Recognition of a Streptomyces MarR family regulator by a helical minibinder

A phenylalanine in a loop is the only aromatic residue of the site considered here, on a MarR family transcriptional regulator from Streptomyces. The surrounding surface mixes leucines and a valine with charged arginines and glutamates.

The target sequence is: MAPSDDFTVNPALLAHQVDRLGQLLSSATAAAAARVGLTRAEADILRALLRAQDQRLRPTSLAATCGLSSGGTSNIIQRLARSGFVNREANTRDGRSNWVHLTPEGAELTRLVAETVTECHARLLARLPCGTAAHLLQALNTTLAHIDEAGEPTTAGRGN

The starting design, a 63-residue minibinder with three helices, is: MREEMLRLLEEIRRADEPERKRLVFELAKLLSRARRGSPEERRQAEEILEELQRILEEIRRRQ

Backbone model:
């Protein structure tokens, strides 16, 4: 049941608490990235690649997944490629089908970052009463499923 | 292992960006190993990590 069946939830307070939790978790991610000389955005791109099927994604998918501009994404990919952590495949005839692949070194680096992030998040979550993290995750999943579907009206309204 | 980490810190201070990231990756691997070691090794690793952060921030400010 929501905090009250009479709909007394304060939307501003809810938004504030979600943002504050997000900032705490994000600080752990940024700290982990900094330990290996990566910006948060660089780490996010590497982590997205590590989780992707076949450890590859197109630059547009990376930009969308990481919440970055297309130009910012291209610059980060270039820097990571120069350092040997990703490769770009440019063998398509139209060039729009470029793939960004994680190198073995990039995968190893990304796993090290992910290990640190996981440890930090686990320490934070271990402070919660039993079951609280699971209930929070379930509530967040439900919320995002409803808000994300409603937040794409132009695409869905046109025939999806 | 501490002495190798200190040598890497100096190389990182002098390197430019493509090589610096690779050097930082090498240092990160040593730090990860040290974090699984004795309490003294873990303390030393934390000191080295703090120095790495100072070096990287100094480099960022110059850019």
């Amino acid at each position: 049941m929501a905090p009250s069946d009479d709909f007394t939830v304060n939307p501003a307070l809810l938004a504030h608490q979600v943002d504050r939790l997000g900032q705490l978790l994000s600080s752990a991610t940024a700290a982990a990235a900094a330990r290996v000389g990566l910006t948060r955005a660089e780490a996010d791109i590497l982590r997205a690649l590590l989780r992707a099927q076949d450890q590859r994604l197109r630059p547009t998918s990376l930009a969308a997944t990481c919440g970055l501009s297309s130009g910012g994404t291209s610059n980060i990919i270039q820097r990571l490629a120069r350092s040997g952590f990703v490769n770009r495949e440019a063998n398509t005839r139209d060039g729009r089908s470029n793939w960004v692949h994680l190198t073995p070194e990039g995968a190893e680096l990304t796993r090290l970052v992910a290990e640190t992030v996981t440890e930090c998040h686990a320490r934070l979550l271990a402070r919660l009463p039993c079951g609280t993290a699971a209930h929070l995750l379930q509530a967040l999943n439900t919320t995002l499923a409803h808000i994300d579907e409603a937040g794409e009206p132009t695409t869905a309204g046109r025939g999806n | 292992m501490r002495e190798e980490m200190l040598r890497l810190l100096e190389e990182i201070r002098r390197a430019d960006e493509p090589e610096r990231k690779r050097l930082v990756f090498e240092l990160a691997k040593l730090l990860s190993r040290a974090r699984r070691g004795s309490p003294e090794e873990r303390r030393q690793a934390e000191e080295i990590l703090e120095e790495l952060q100072r070096i990287l921030e100094e480099i960022r400010r110059r850019q």

All structures and binding effects described here come from computation, and none has been measured in an experiment.

The binder meets the target mainly through its second helix. Its Phe25 lies against target Phe85, Glu105, Glu108 and Leu109, its Lys21 forms a salt bridge with target Glu42, and its Val24 and Ala28 rest on target Val36. Both chains have an arginine at position 35. Each mutant is made from, and compared with, the best design so far, called the template.

The mutant V24Y, R35W, L56Y underperforms the starting design in silico by a wide margin. In the template, binder Val24 sits on target Val36, binder Arg35 pairs with target Glu119, and Leu56 of the third helix grazes target Ala34 and Gly37. The mutant has no reliably modelled position on the target. Three large aromatic rings may crowd the interface, and tryptophan cannot keep the salt bridge, but these effects cannot be separated.

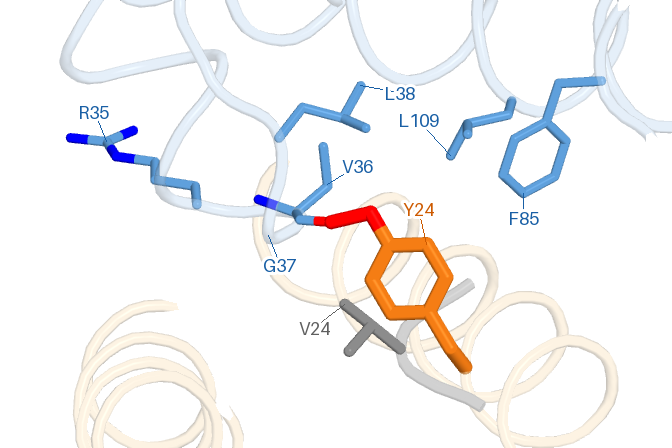
V24Y near target Val36, Gly37 and Leu38, with the old side chain in gray, the new one in orange and target residues in blue. Only one of the repeated predictions is pictured each time, with dashes for its possible hydrogen bonds; the text goes by what most predictions agree on, which may be fewer bonds.

With K21E, S32R and L49P, predicted affinity is far lower, and no dependable complex emerges. Binder Lys21 normally lies against target Leu38, Ser83 and Phe85 while pairing with Glu42, so a glutamate would turn attraction into repulsion. Proline may distort the third helix where Leu49 meets target Arg35. The arginine puts a long, charged side chain where Ser32 only brushes target Leu112 and Glu115.

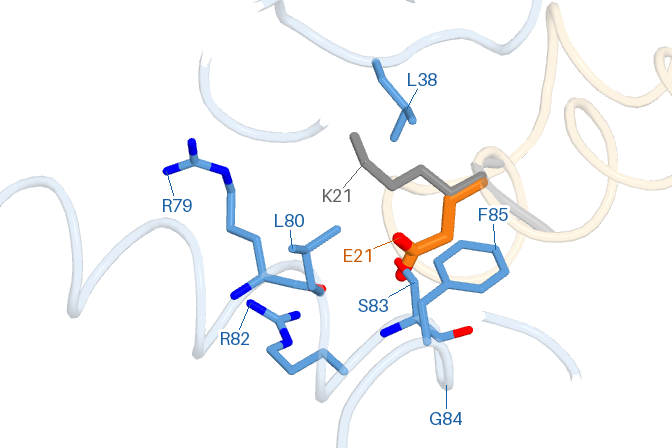
K21E, superimposed on the template's pose, with target Leu38, Ser83 and Phe85.

The pair K21A and A28G brings a large predicted loss. Both replacements strip material from the second helix, and the binder can no longer be placed with confidence. Alanine offers neither the reach nor the charge that Lys21 presents to target Glu42. Glycine removes the methyl group resting on target Val36 and also tends to loosen a helix.

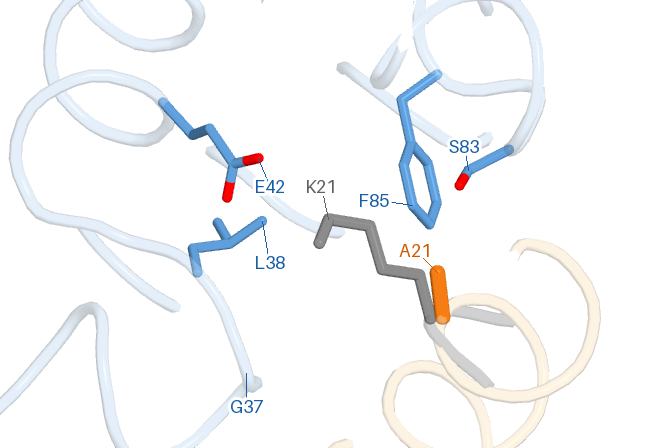
K21A, superimposed on the template's pose, with target Leu38, Glu42, Ser83 and Phe85.

The mutant A28M, L49D outperforms the template in silico. Where Ala28 reaches only target Val36, the longer, flexible methionine also reaches Leu112. On the third helix, Asp49 exchanges the leucine's nonpolar contact with target Arg35 for a salt bridge. Further contacts appear around them: the backbone of binder Pro18 hydrogen-bonds to target Ser83, binder Leu56 settles on target Gly37, and binder Arg60 hydrogen-bonds to the backbone of target Ala34. Each replacement suits its surroundings, although their individual shares are unknown. Both are carried forward in the new template.

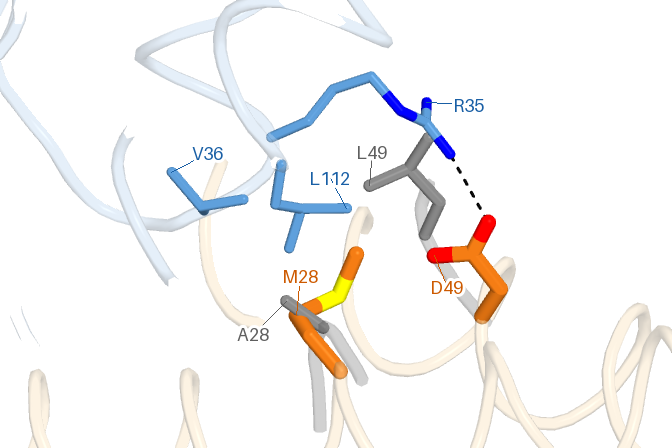
A28M and L49D with target Arg35, Val36 and Leu112.

Combining R22Q, F25I and L56F lowers predicted affinity sharply and leaves the binding geometry unresolved. In the template, binder Arg22 hydrogen-bonds to the backbone of target Arg82 and leans on Ser83, while Phe25 spreads its ring against target Phe85 and the helix bearing Leu109. Glutamine is shorter than arginine, and isoleucine lacks a broad aromatic face. A phenylalanine at binder position 56 may also be too bulky against target Gly37.

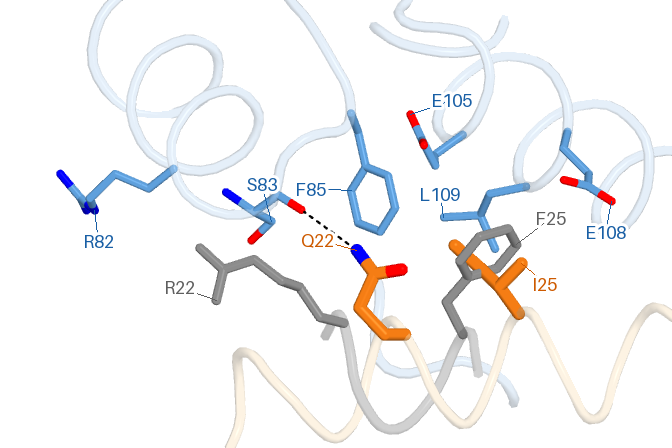
F25I and R22Q with target Arg82, Ser83, Phe85 and Leu109.

A mutant carrying F25L, Q53E and R60H also suffers a large predicted loss, again without a credible complex. Leucine keeps binder position 25 hydrophobic but changes its size and shape. The other replacements alter residues that hydrogen-bond to the target backbone, Gln53 at target Arg35 and Arg60 at target Ala34. Glutamate lacks the donor group of glutamine, and histidine lacks the reach of arginine, so the loss need not come from the missing phenyl ring alone.

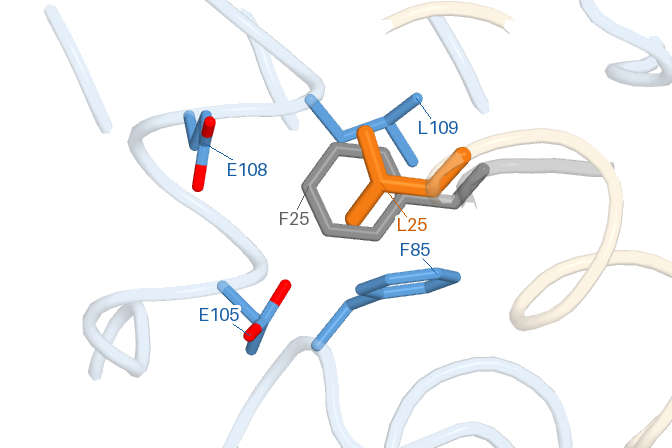
F25L with target Phe85, Glu105, Glu108 and Leu109.

The replacements R54E and Q63A leave predicted affinity essentially unchanged, and the template stays. Neither binder position 54, in the third helix, nor position 63, at the chain's end, has a lasting contact with the target before or after. Even a charge reversal appears to be tolerated at such a position.

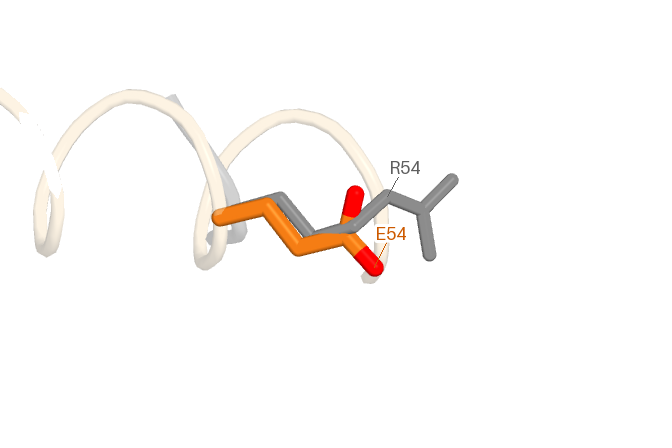
R54E, with no target residue close enough to be drawn.

The mutant R14T, V24T, E51R performs about as well as the template in silico and is not retained. Threonine has nearly the same branched shape as valine and preserves the contact with target Val36, while binder positions 14 and 51 remain clear of the target. Elsewhere, binder Phe25 gains target Leu112, binder Pro18 ceases to rest on target Ser83, and binder Glu17 approaches the like-charged target Glu42. These shifts may be minor or may cancel.

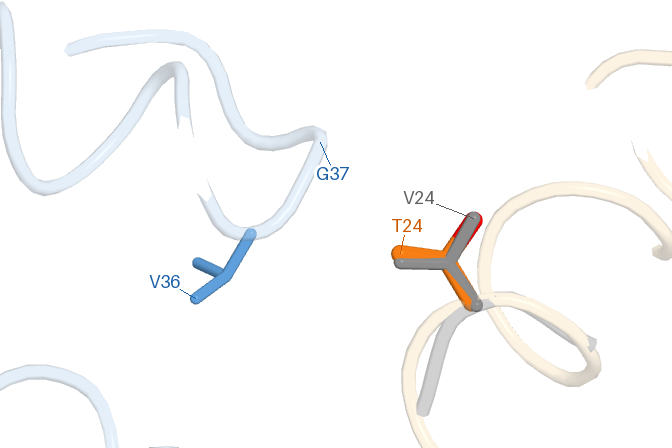
V24T with target Val36 and Gly37.

Together, E19R, S32F and R54E yield a predicted gain. Binder Ser32 has no persistent partner in the template, whereas Phe32 lies against target Leu112 and Glu115, extending the nonpolar face of the second helix. Target Leu112 now meets binder Phe25 instead of Met28, and binder Arg35 recovers its salt bridge with target Glu119. The new ring is the likeliest cause, since positions 19 and 54 stay out of contact and R54E has already appeared in a neutral mutant, but it is not tested alone. All three replacements enter the template.

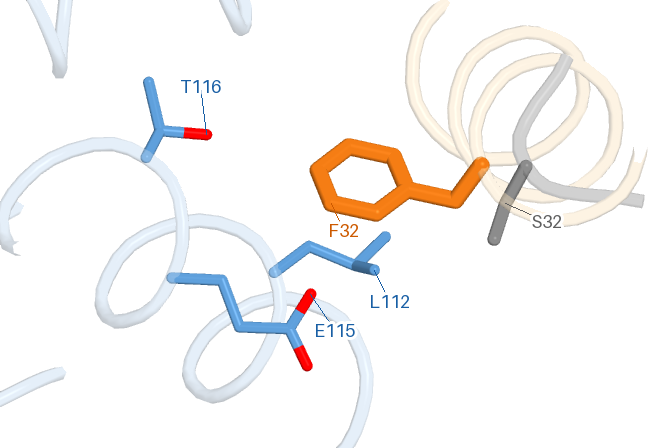
S32F with target Leu112, Glu115 and Thr116.

For M28K with R35Q, predicted affinity is far lower. Lys28 keeps the contact with target Val36 and even reaches Leu112, but it brings a positive charge close to target Arg35. Binder Gln35 gives up the salt bridge with target Glu119, and both Phe25 and Phe32 lose their contact with target Leu112. Repulsion, the missing ion pair and poorer ring packing could all contribute.

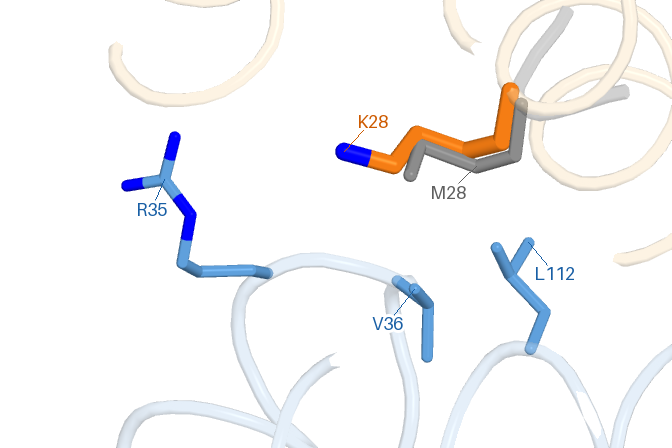
M28K with target Arg35, Val36 and Leu112.

The mutant R2E, R22K, D49L underperforms heavily in silico. In the current template, binder Arg22 lies on target Ser83 and hydrogen-bonds to its backbone, whereas lysine, despite having the same charge, only skims Ser83 and Phe85. Restoring Leu49 removes the salt bridge with target Arg35. Binder Pro18 and Leu56 also lose their packing, and Arg60 its hydrogen bond. Position 2 is out of contact throughout, so the other two replacements are the probable causes.

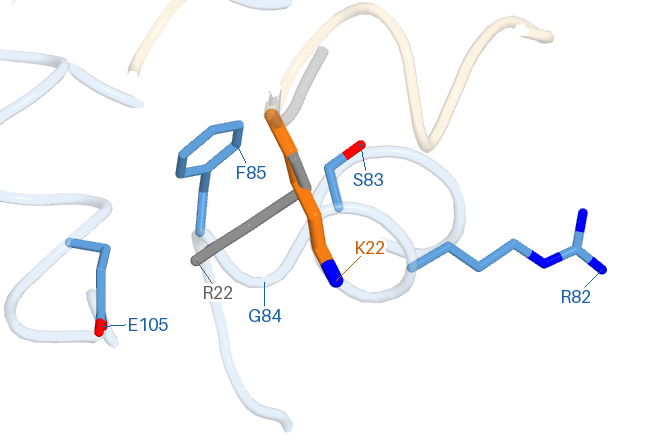
R22K with target Arg82, Ser83, Phe85 and Glu105.

Introducing F32S, Q53Y and R60I produces a predicted loss. Serine scarcely reaches target Leu112 and Glu115. Tyr53 lies against target Ala34 and Arg35 but lacks the glutamine's hydrogen bond to the backbone, Ile60 loses touch with the target, and binder Pro18 drops its hydrogen bond to target Ser83. In return, binder Arg22 pairs with target Glu105 and Met28 spreads onto target Leu109 and Leu112, apparently without making up the difference.

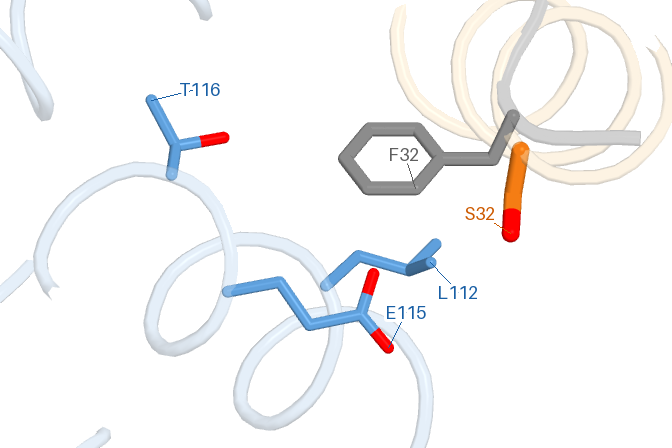
F32S with target Leu112, Glu115 and Thr116.

With K29N and F32V, predicted affinity is lower than the template's. Binder Lys29 lies along target Glu108, which the shorter asparagine hardly reaches. Val32 makes only a glancing contact with target Leu112, and the salt bridge from binder Arg35 to target Glu119 disappears. This suggests that position 32 needs size as well as hydrophobicity, although K29N may share responsibility.

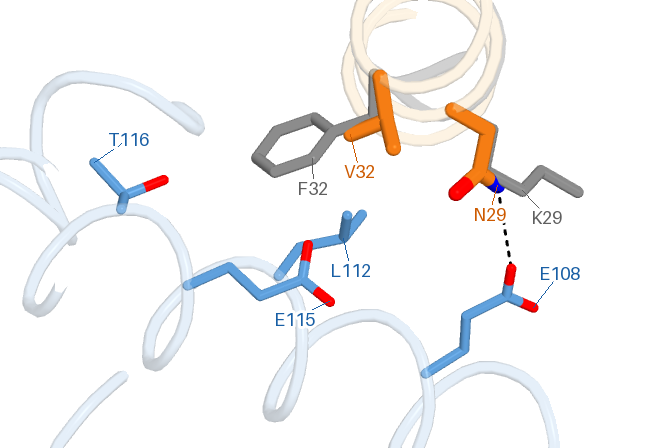
F32V and K29N with target Glu108, Leu112 and Glu115.

The pair R22K and V24L greatly underperforms in silico, and no trustworthy arrangement of the two chains is found. Lysine again removes the guanidinium group of Arg22, the residue that hydrogen-bonds to the backbone of target Ser83. Binder Val24 now only brushes target Val36 and Gly37, so its contacts say little about the loss, though the longer leucine may fit poorly there.

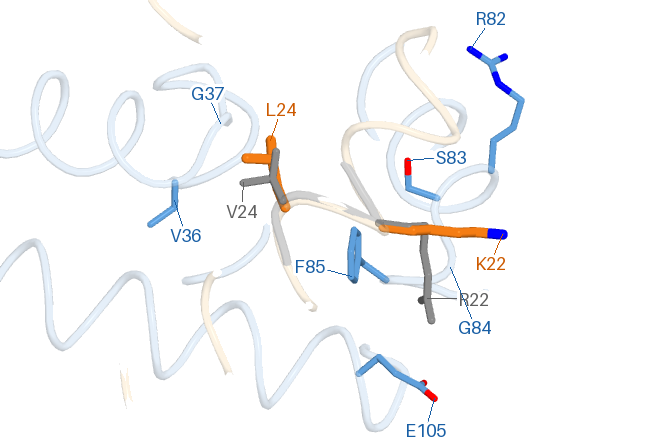
R22K and V24L, superimposed on the template's pose, with target Val36, Gly37, Ser83 and Phe85.

The mutant R33K, E54A shows no appreciable change in predicted affinity, and the template is kept. Binder position 33 is adjacent in sequence to Phe32, but successive residues of a helix point in different directions. Like position 54, it holds no steady contact with the target with either side chain.

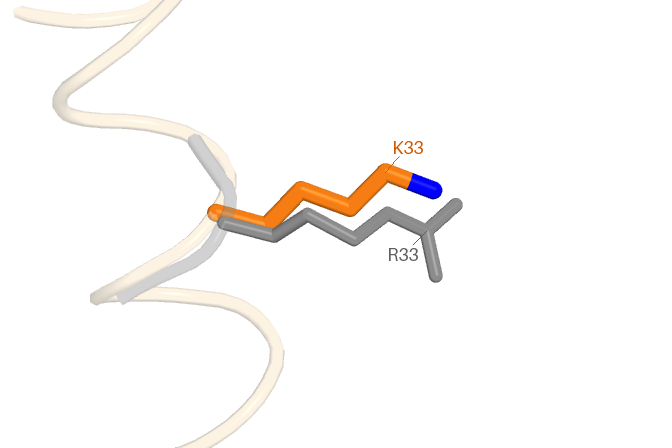
R33K, with no target residue near enough to appear.

After R2Y, E41Q and E46R, predicted affinity is again about level, and the replacements are not adopted. They lie on the binder's first and third helices, at positions where neither the old nor the new side chains engage the target.

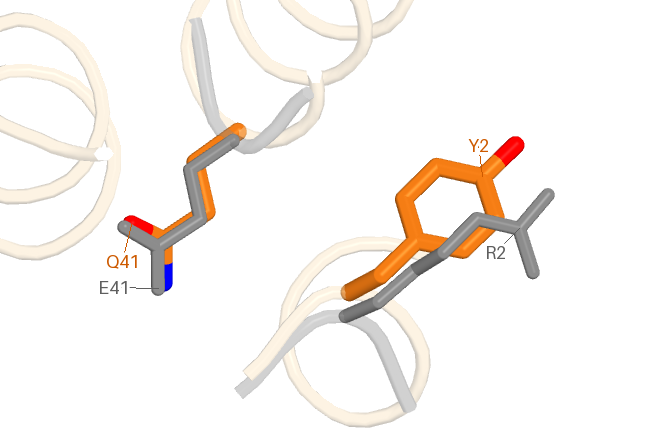
R2Y and E41Q, with no target residue within drawing range.

Pairing F25N with Q53M causes a large predicted loss and leaves the binder without a well-defined placement. In the template, binder Phe25 touches target Phe85, Glu105, Glu108, Leu109 and Leu112, a surface that a small, polar asparagine is unlikely to cover. The methionine side chain, in turn, cannot donate a hydrogen bond to the backbone of target Arg35 as glutamine can.

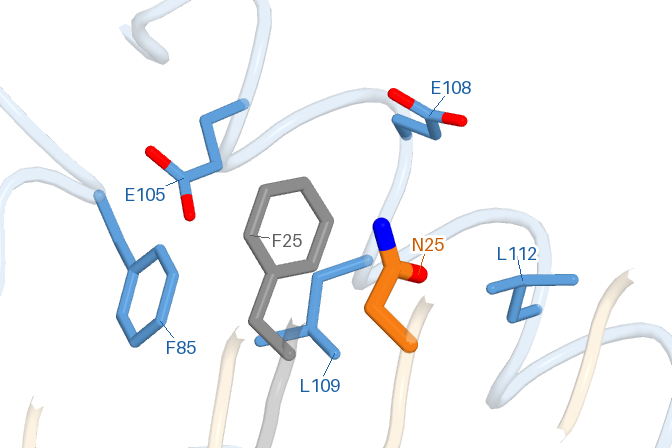
F25N with target Phe85, Glu105, Glu108, Leu109 and Leu112.

The best design overall is the template that carries E19R, A28M, S32F, L49D and R54E. It far outperforms the starting design in silico, and its interface is modelled with confidence.

Its sequence is: MREEMLRLLEEIRRADEPRRKRLVFELMKLLFRARRGSPEERRQAEEIDEELQEILEEIRRRQ

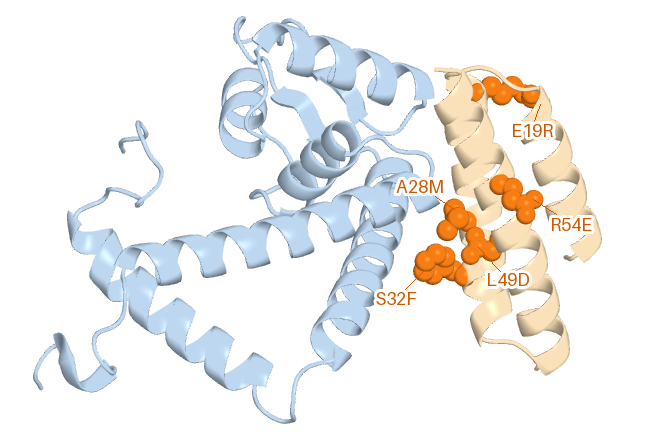
The whole final complex, with the target in pale blue, the binder in pale orange and the side chains that differ from the start as orange spheres.

For this target, the predictions favor a stripe of large nonpolar side chains along the binder's second helix: Phe25 against target Phe85, Leu109 and Leu112, Met28 on target Val36, and Phe32 on target Leu112 and Glu115. Around the stripe they favor complementary charges, with binder Lys21 facing target Glu42, binder Arg35 facing target Glu119, binder Asp49 facing target Arg35, and binder Lys29 lying along target Glu108. They also favor long hydrogen-bond donors, binder Arg22, Gln53 and Arg60, which reach the target backbone at Ser83, Arg35 and Ala34, respectively. Binder Pro18 and Leu56 complete the packing near the target's loops.

Because every mutant combines replacements, the cautions for single positions are inferences. The predictions argue against smaller or non-aromatic residues at binder positions 25 and 32, glycine or a positive charge at 28, lysine or glutamine in place of Arg22, added bulk at 24 and 56, proline within the third helix, and removal of any of the salt bridges. They tolerate threonine at position 24 and a range of replacements at positions that do not touch the target.